Engineer: The most distinctive residue at this site is a tyrosine on a strand of the target, a response regulatory domain-containing protein from unclassified Betaproteobacteria.

The target sequence is: MRPAPNVAPLAPGAKRSILCIDDDVPLVRILARKLSLDGYDVRTASDPQTIVAELKKLPSPDLILLDVGLPGISGFDLLHKLRKHPTLSSLPVIMLTGHVTPEDVLHGMTSGADGYVSKPFQFDALAAAIKTVLGME

The starting nanobody is: QVQLVESGGGLVQPGGSLRLSCAASGSTRPLDLMGWYRQAPGEQRESVASMSKDGSTNYADSVKGRFTISRDNAKNTVALQMNSLKPEDTAVYYCHALLASGGVVLRYWGQGTQVTVSS

Co-folded model of the target and the binder:
């Protein structure tokens, strides 16, 4: 697991990219629209095949929003795999979850998450968390 | 925004001791968790020790009994006392902290301090 990312400066005209991994398709569509309006390039994945495909694409995203309650695999298990991955281990990850027990937060943060946002969330709070994790004003 | 500054790294002989310190600024509340990770060249980094604001601690198995974490909630500082140091403890040590607010928890990192254990 790597220290918090020092995200490389953007080339002029480039956008930070975000991958949203969440099986709640209506939520993902809303997040993609709102984050795109905030100036991000947004990709989404809501099923295991799409998740694997998006994680293999280059360039890697600058940040992953990762839902805990994915079908067939916990978002925490996916985070654990990312942190052991030879090339993806340093990607910034913010967990999204409706299960906001102290144990869930500790588990996510000890597994290497950079942020944790409980559902339901205010979009402005999520947007601010993304800026903080990416080192933006 | 929370900023973390480490100090106390250096060169020490095997069997020696060092004390690392980390000070947080940018929060008037005690940070929810403060702790240390380390990364040696060519290795994946690992969590070393952490302490919650209520005093609960966690240690990596490789450092139990040799390292002791402590914190001062009023000053938002954390320290790592490292005793009986071994060459395998050589690494960059990073302070980290968690701050929970309004349904959001964020992790903050220091820039790291080098610890070298060599004869």
């Amino acid at each position: 697991m790597r220290p918090a990312p020092n995200v490389a400066p953007l080339a002029p005209g480039a956008k930070r990219s975000i991958l949203c991994i969440d099986d709640d398709v209506p939520l993902v569509r809303i997040l993609a629209r709102k984050l795109s309006l905030d100036g991000y390039d947004v990709r989404t994945a809501s099923d295991p095949q799409t998740i694997v495909a998006e994680l293999k694409k280059l360039p890697s995203p600058d940040l992953i929003l990762l839902d805990v309650g994915l079908p067939g695999i916990s978002g925490f298990d996916l985070l654990h795999k990312l942190r052991k991955h030879p090339t993806l281990s340093s990607l910034p990850v913010i967990m999204l979850t409706g299960h906001v027990t102290p144990e869930d937060v500790l588990h996510g943060m000890t597994s290497g998450a950079d942020g944790y946002v409980s559902k339901p969330f205010q979009f402005d709070a999520l947007a601010a968390a993304i800026k903080t994790v990416l080192g933006m004003e | 925004q929370v900023q973390l500054v480490e100090s106390g790294g250096g060169l020490v002989q095997p069997g020696g001791s060092l004390r690392l310190s980390c000070a947080a600024s940018g929060s008037t509340r005690p940070l929810d968790l403060m702790g240390w990770y380390r990364q040696a060249p060519g290795e994946q980094r690992e969590s070393v020790a952490s302490m919650s604001k209520d005093g609960s601690t966690n240690y990596a198995d490789s450092v139990k009994g040799r390292f002791t974490i402590s914190r001062d909630n009023a000053k938002n500082t954390v320290a790592l006392q490292m005793n009986s140091l071994k060459p395998e403890d050589t690494a960059v040590y990073y302070c980290h902290a968690l701050l929970a607010s309004g349904g959001v928890v964020l992790r903050y990192w220091g820039q790291g301090t080098q610890v070298t254990v060599s004869s």

Analyst: That is the target's Tyr116, counting sequentially along each chain rather than by an antibody scheme. The binder's CDR3 loop runs alongside it, making backbone hydrogen bonds to target Asp114, Tyr116 and Ser118. All structures and effects here come from comparing computed models, not from measurement.

Engineer: Is Leu106Ile, in the binder's CDR3, deleterious to binding?

Analyst: No, it is predicted to be neutral. Leucine rests against Ala129 and Thr132 on a target helix, and isoleucine does the same. Both are nonpolar and equal in size, so this patch seems to tolerate a shifted branch point. The starting design remains the current lead.

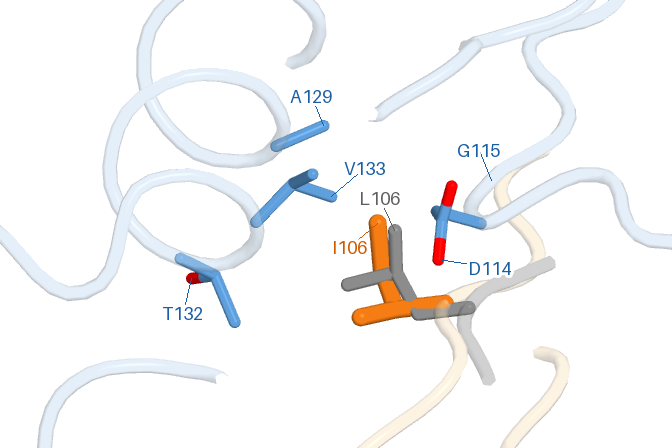
Binder Leu106Ile near target Ala129 and Thr132, with the old side chain gray, the new one orange and target residues blue. Throughout, dashed lines are the polar contacts of just the one model drawn; the text follows the consensus of the predictions, so the two can differ.

Engineer: If Leu106His were made, would binding suffer?

Analyst: Yes, severely, according to the prediction. The model can no longer place the binder reliably, so there are no new contacts to read. A flat, polar ring is probably a poor substitute for leucine against the methyl groups of target Ala129 and Thr132.

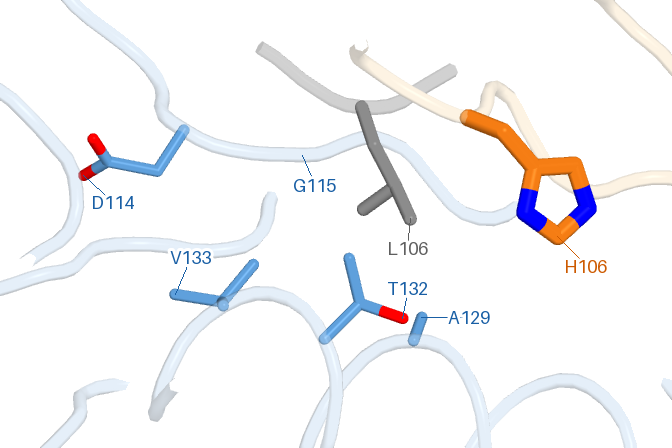
Binder Leu106His beside target Ala129, Thr132 and Val133.

Engineer: Does Val104Ser raise, lower or preserve binding?

Analyst: It preserves predicted binding. This CDR3 valine lies against target Val117, and serine keeps that contact despite being smaller and polar. The position apparently depends little on hydrophobic bulk. With nothing gained, valine stays.

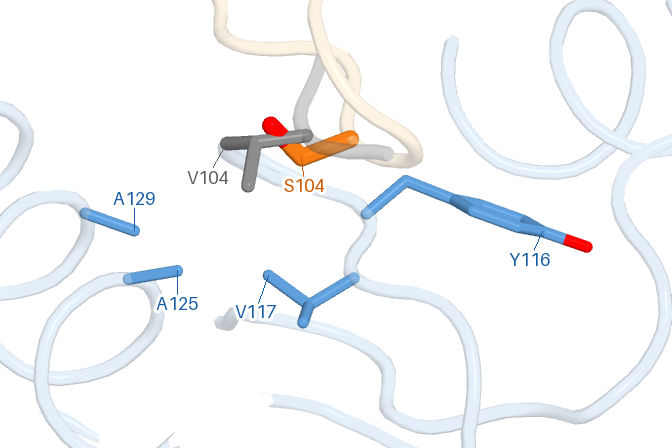
Binder Val104Ser near target Tyr116 and Val117.

Engineer: What is the binding consequence of Leu106Met?

Analyst: Reduced binding is predicted, and the mutant's placement becomes uncertain. Methionine is nonpolar too, but unbranched and more flexible. Since isoleucine is tolerated, I infer that target Ala129 and Thr132 suit a compact, branched side chain, and that hydrophobicity alone is insufficient.

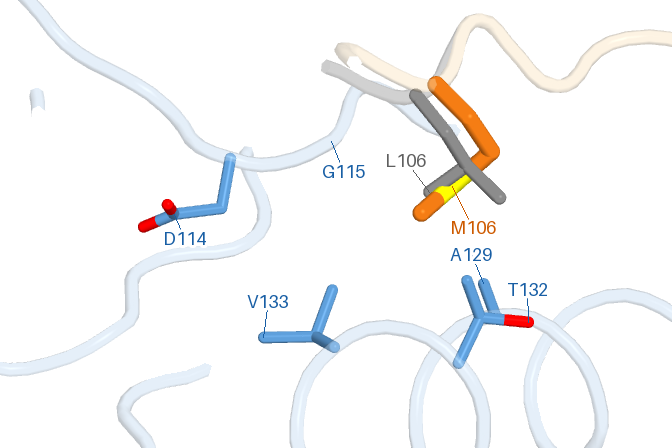
Binder Leu106Met with target Ala129, Thr132 and Val133.

Engineer: How would Tyr108Asp change the interaction?

Analyst: It is expected to weaken it. The tyrosine, at the end of the binder's CDR3, leans on target Thr132, while the aspartate mutant has no dependable docked arrangement. Losing the broad ring could be responsible, as could adding a negative charge; this mutation cannot separate the two.

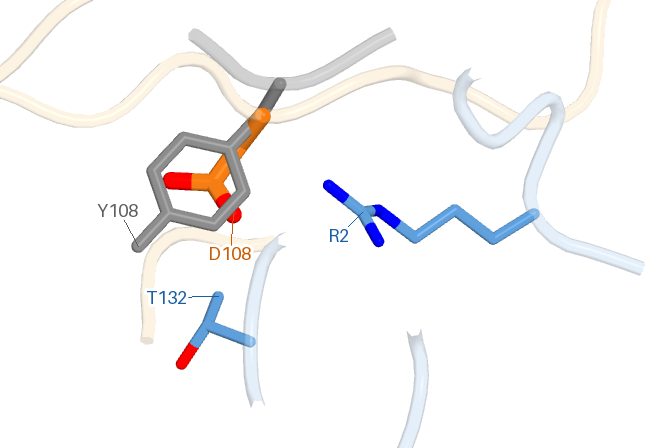
Binder Tyr108Asp with target Arg2 and Thr132.

Engineer: Is binding worse or better with Val105Leu?

Analyst: Neither; the prediction is essentially unchanged. The binder's Val105, in CDR3, touches the target's own Val105, Met109 and Tyr116, and its backbone hydrogen bonds to Tyr116. Leucine drops the contact with the target valine but keeps the rest, which seems to be enough. The current lead is still the starting design.

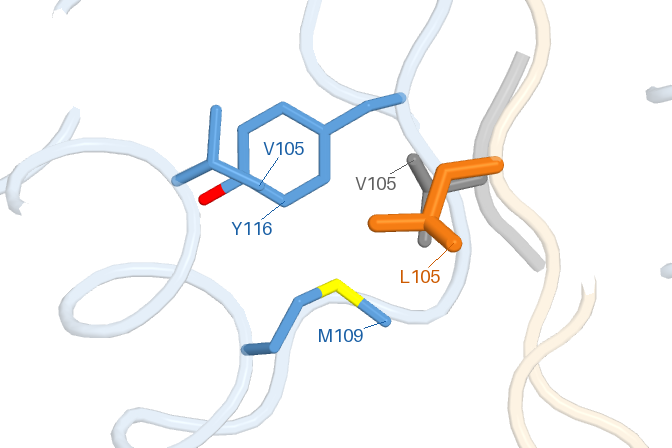
Binder Val105Leu among target Val105, Met109 and Tyr116.

Engineer: Is Leu98Tyr deleterious to binding?

Analyst: No, it is predicted to be highly advantageous. Leucine at this CDR3 position only packs against target Met109. Tyrosine retains that packing and adds a hydrogen bond to the backbone of target Ala113. A ring tipped with a hydroxyl plausibly suits a spot where nonpolar surface adjoins an available backbone group.

The neighbours adjust too. Binder Leu33 picks up contact with Met109, while binder Val105 and Arg107 lose theirs. Arg107 trades a hydrogen bond to the Met109 backbone for one to target Gly112, and comes near the like-charged target Arg83. The gain may therefore reflect more than one new bond. This mutant becomes the current lead.

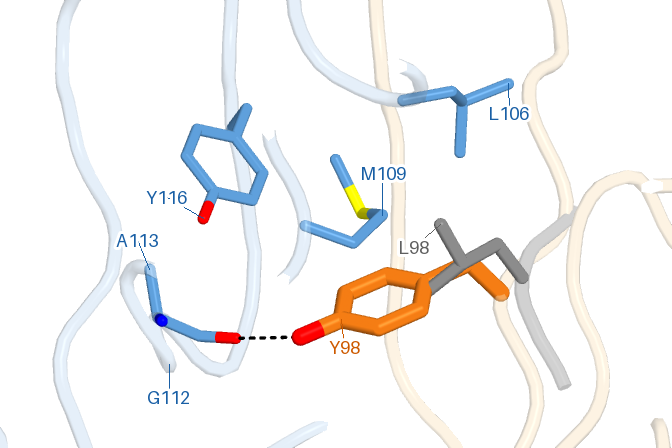
Binder Leu98Tyr near target Met109, Gly112, Ala113 and Tyr116.

Engineer: If Asn58Trp were added to that lead, would binding suffer?

Analyst: Yes, in the model it would. The asparagine, in CDR2, only grazes target Thr110, and tryptophan finds no lasting contact despite its size. Elsewhere, binder Gln111 comes to touch target Arg2. These contacts do not explain the decline.

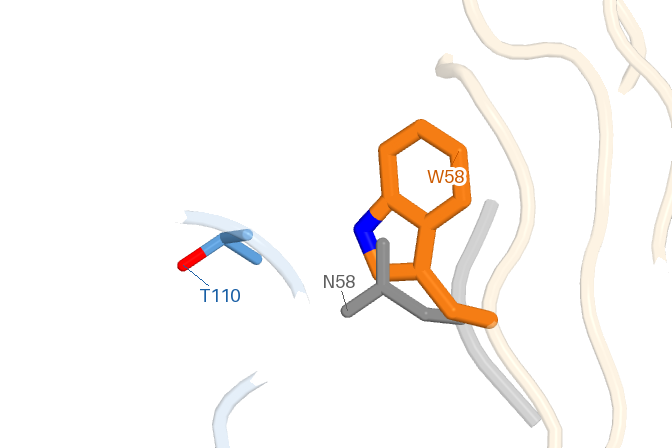
Binder Asn58Trp with target Thr110.

Engineer: Does Arg107Lys raise, lower or preserve binding?

Analyst: It lowers predicted binding sharply. In the current lead, this CDR3 arginine forms a salt bridge and a backbone hydrogen bond with target Asp114, hydrogen bonds to the Gly112 backbone, and packs against both residues. With lysine, the model settles on no trustworthy pose. The charge is the same, so arginine's flat guanidinium group, with its several hydrogen bond donors, is probably what this target loop needs.

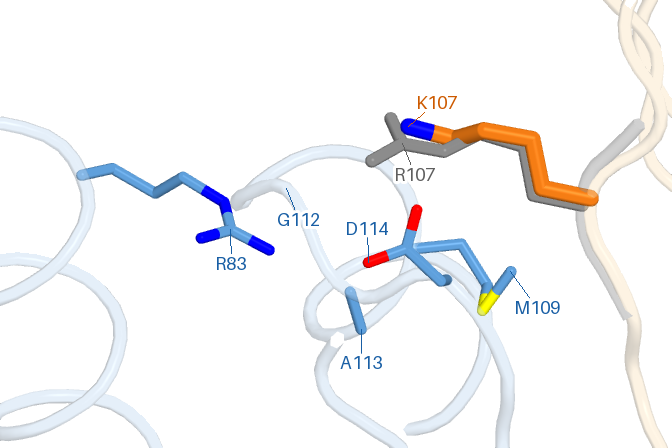
Binder Arg107Lys near target Arg83, Gly112 and Asp114.

Engineer: What does Val105Trp mean for binding?

Analyst: Reduced binding, by the prediction. Tryptophan keeps the binder valine's packing and backbone bond with target Tyr116, and also reaches target Val105 and Met109. Binder Tyr98 gains a hydrogen bond to the Met109 backbone, and binder Gln111 touches target Arg2. The extra contacts do not account for a loss, though so large a ring may strain the fit.

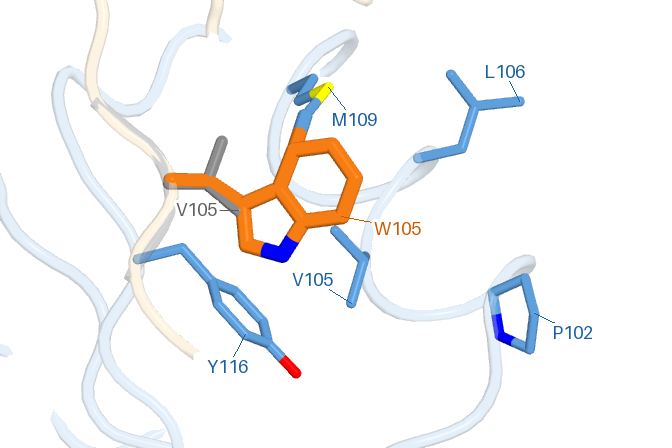
Binder Val105Trp among target Val105, Met109 and Tyr116.

Engineer: How would Leu106Lys change the interaction?

Analyst: It is predicted to weaken it greatly, leaving no credible pose. Lysine puts a long, charged chain where leucine covers target Ala129 and Thr132. Together with histidine and methionine, it suggests that losing the branched shape is costly and that polarity adds to the cost.

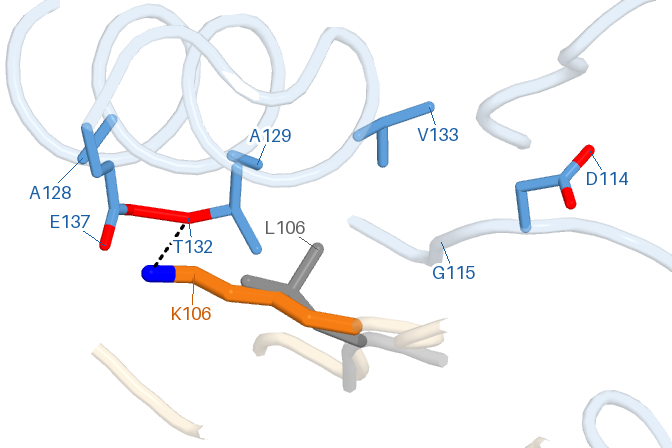
Binder Leu106Lys with target Ala129, Thr132 and Glu137.

Engineer: Is binding worse or better with Ala100Phe?

Analyst: Worse, as modelled. This CDR3 alanine has no consistent target contact, whereas phenylalanine reaches target Thr101 and Pro102. Meanwhile, binder Leu33 moves from target Met109 to target Leu106. The ring may nudge the binder into a poorer fit, but the contacts alone leave the cause unclear.

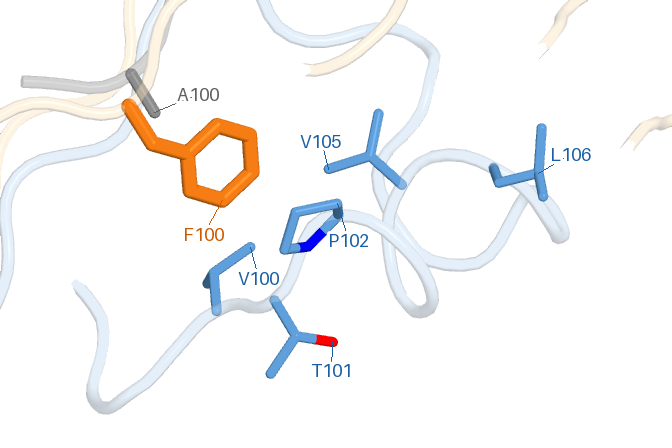
Binder Ala100Phe near target Thr101, Pro102 and Leu106.

Engineer: Is Arg107Asn deleterious to binding?

Analyst: Yes, it is predicted to be strongly deleterious, and no reliable complex emerges. Asparagine can hydrogen bond, but it is short and uncharged, so it cannot reproduce the salt bridge to target Asp114 and may not reach Gly112. Taken with lysine, this suggests the position needs arginine's reach, charge and geometry together.

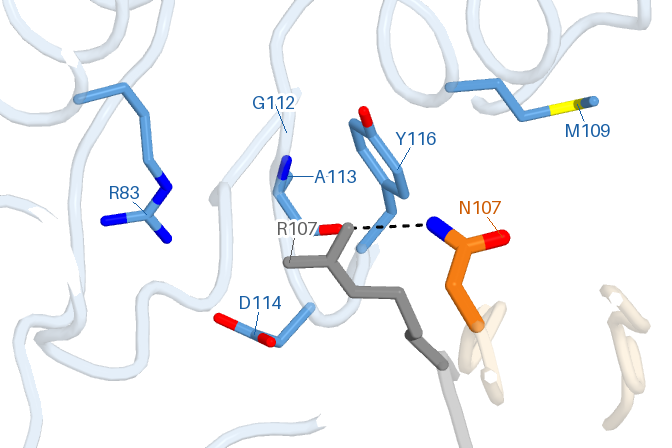
Binder Arg107Asn near target Arg83, Gly112 and Asp114.

Engineer: If Val105Pro were made, would binding suffer?

Analyst: Yes, a steep loss is predicted, with the binder's position unresolved. Its valine pairs with target Tyr116 through the backbone. Proline lacks an amide hydrogen and restricts the chain's shape, so it likely disrupts that pairing, which leucine and tryptophan both retain.

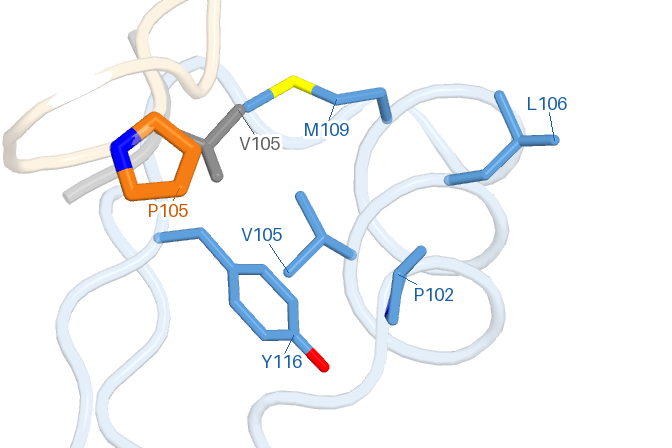
Binder Val105Pro near target Val105 and Tyr116.

Engineer: Does Val105Ile raise, lower or preserve binding?

Analyst: It raises predicted binding. Isoleucine keeps the packing and backbone bond with target Tyr116 and extends to target Val100, Thr101 and Pro102. Around it, binder Asp32 meets target Pro102, binder Leu33 meets target Leu106, and binder Tyr98 meets target Val105.

Isoleucine shares valine's strand-friendly branching near the backbone and adds one carbon, which may fill the space without tryptophan's bulk. Leucine branches farther out and brings no gain, although that comparison is on the starting design. This mutant becomes the current lead.

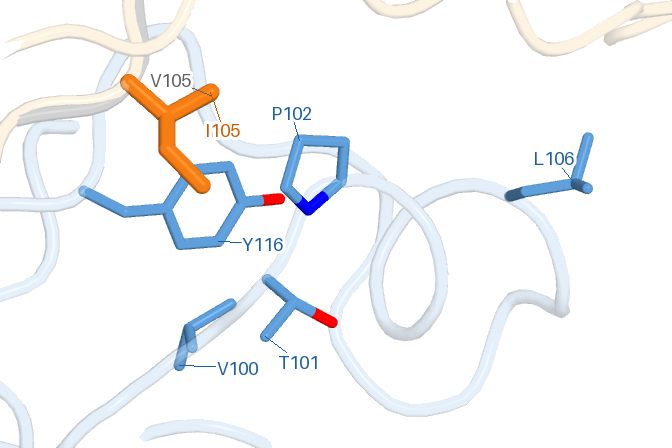
Binder Val105Ile among target Val100, Thr101, Pro102 and Tyr116.

Engineer: Which design comes out best overall?

Analyst: The one carrying Leu98Tyr and Val105Ile. It is predicted to bind far better than the start, with a confidently modelled interface.

Its sequence is: QVQLVESGGGLVQPGGSLRLSCAASGSTRPLDLMGWYRQAPGEQRESVASMSKDGSTNYADSVKGRFTISRDNAKNTVALQMNSLKPEDTAVYYCHAYLASGGVILRYWGQGTQVTVSS

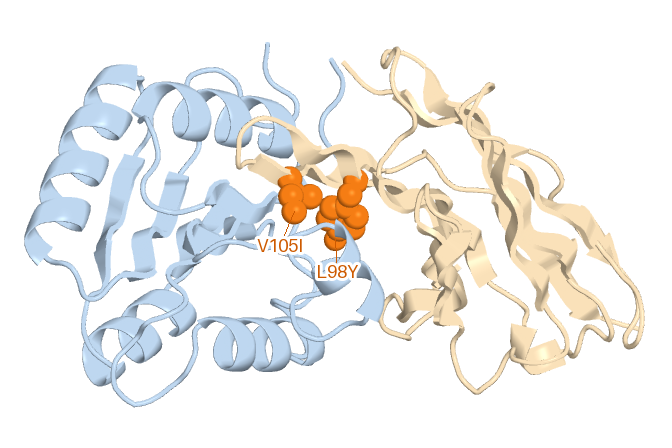
The final complex, with the target pale blue, the binder pale orange and the side chains changed from the start as orange spheres.

Engineer: What does this target want from a binder?

Analyst: The predictions favor a CDR3 whose backbone pairs with target Asp114, Tyr116 and Ser118 through binder positions 107, 105 and 103. On the binder, they favor tyrosine at 98 to pack and hydrogen bond to target Ala113, isoleucine at 105 against target Tyr116 and Pro102, and arginine at 107 for target Asp114 and Gly112. Facing the target's Ala129 and Thr132 helix, position 106 does best with leucine or isoleucine, and 108 prefers tyrosine to aspartate. Position 104 tolerates serine as well as valine.

They disfavor proline at 105, polar or unbranched side chains at 106, and lysine or asparagine at 107. The large aromatics tried at 58, 100 and 105 also lower predicted binding, even where they add contacts.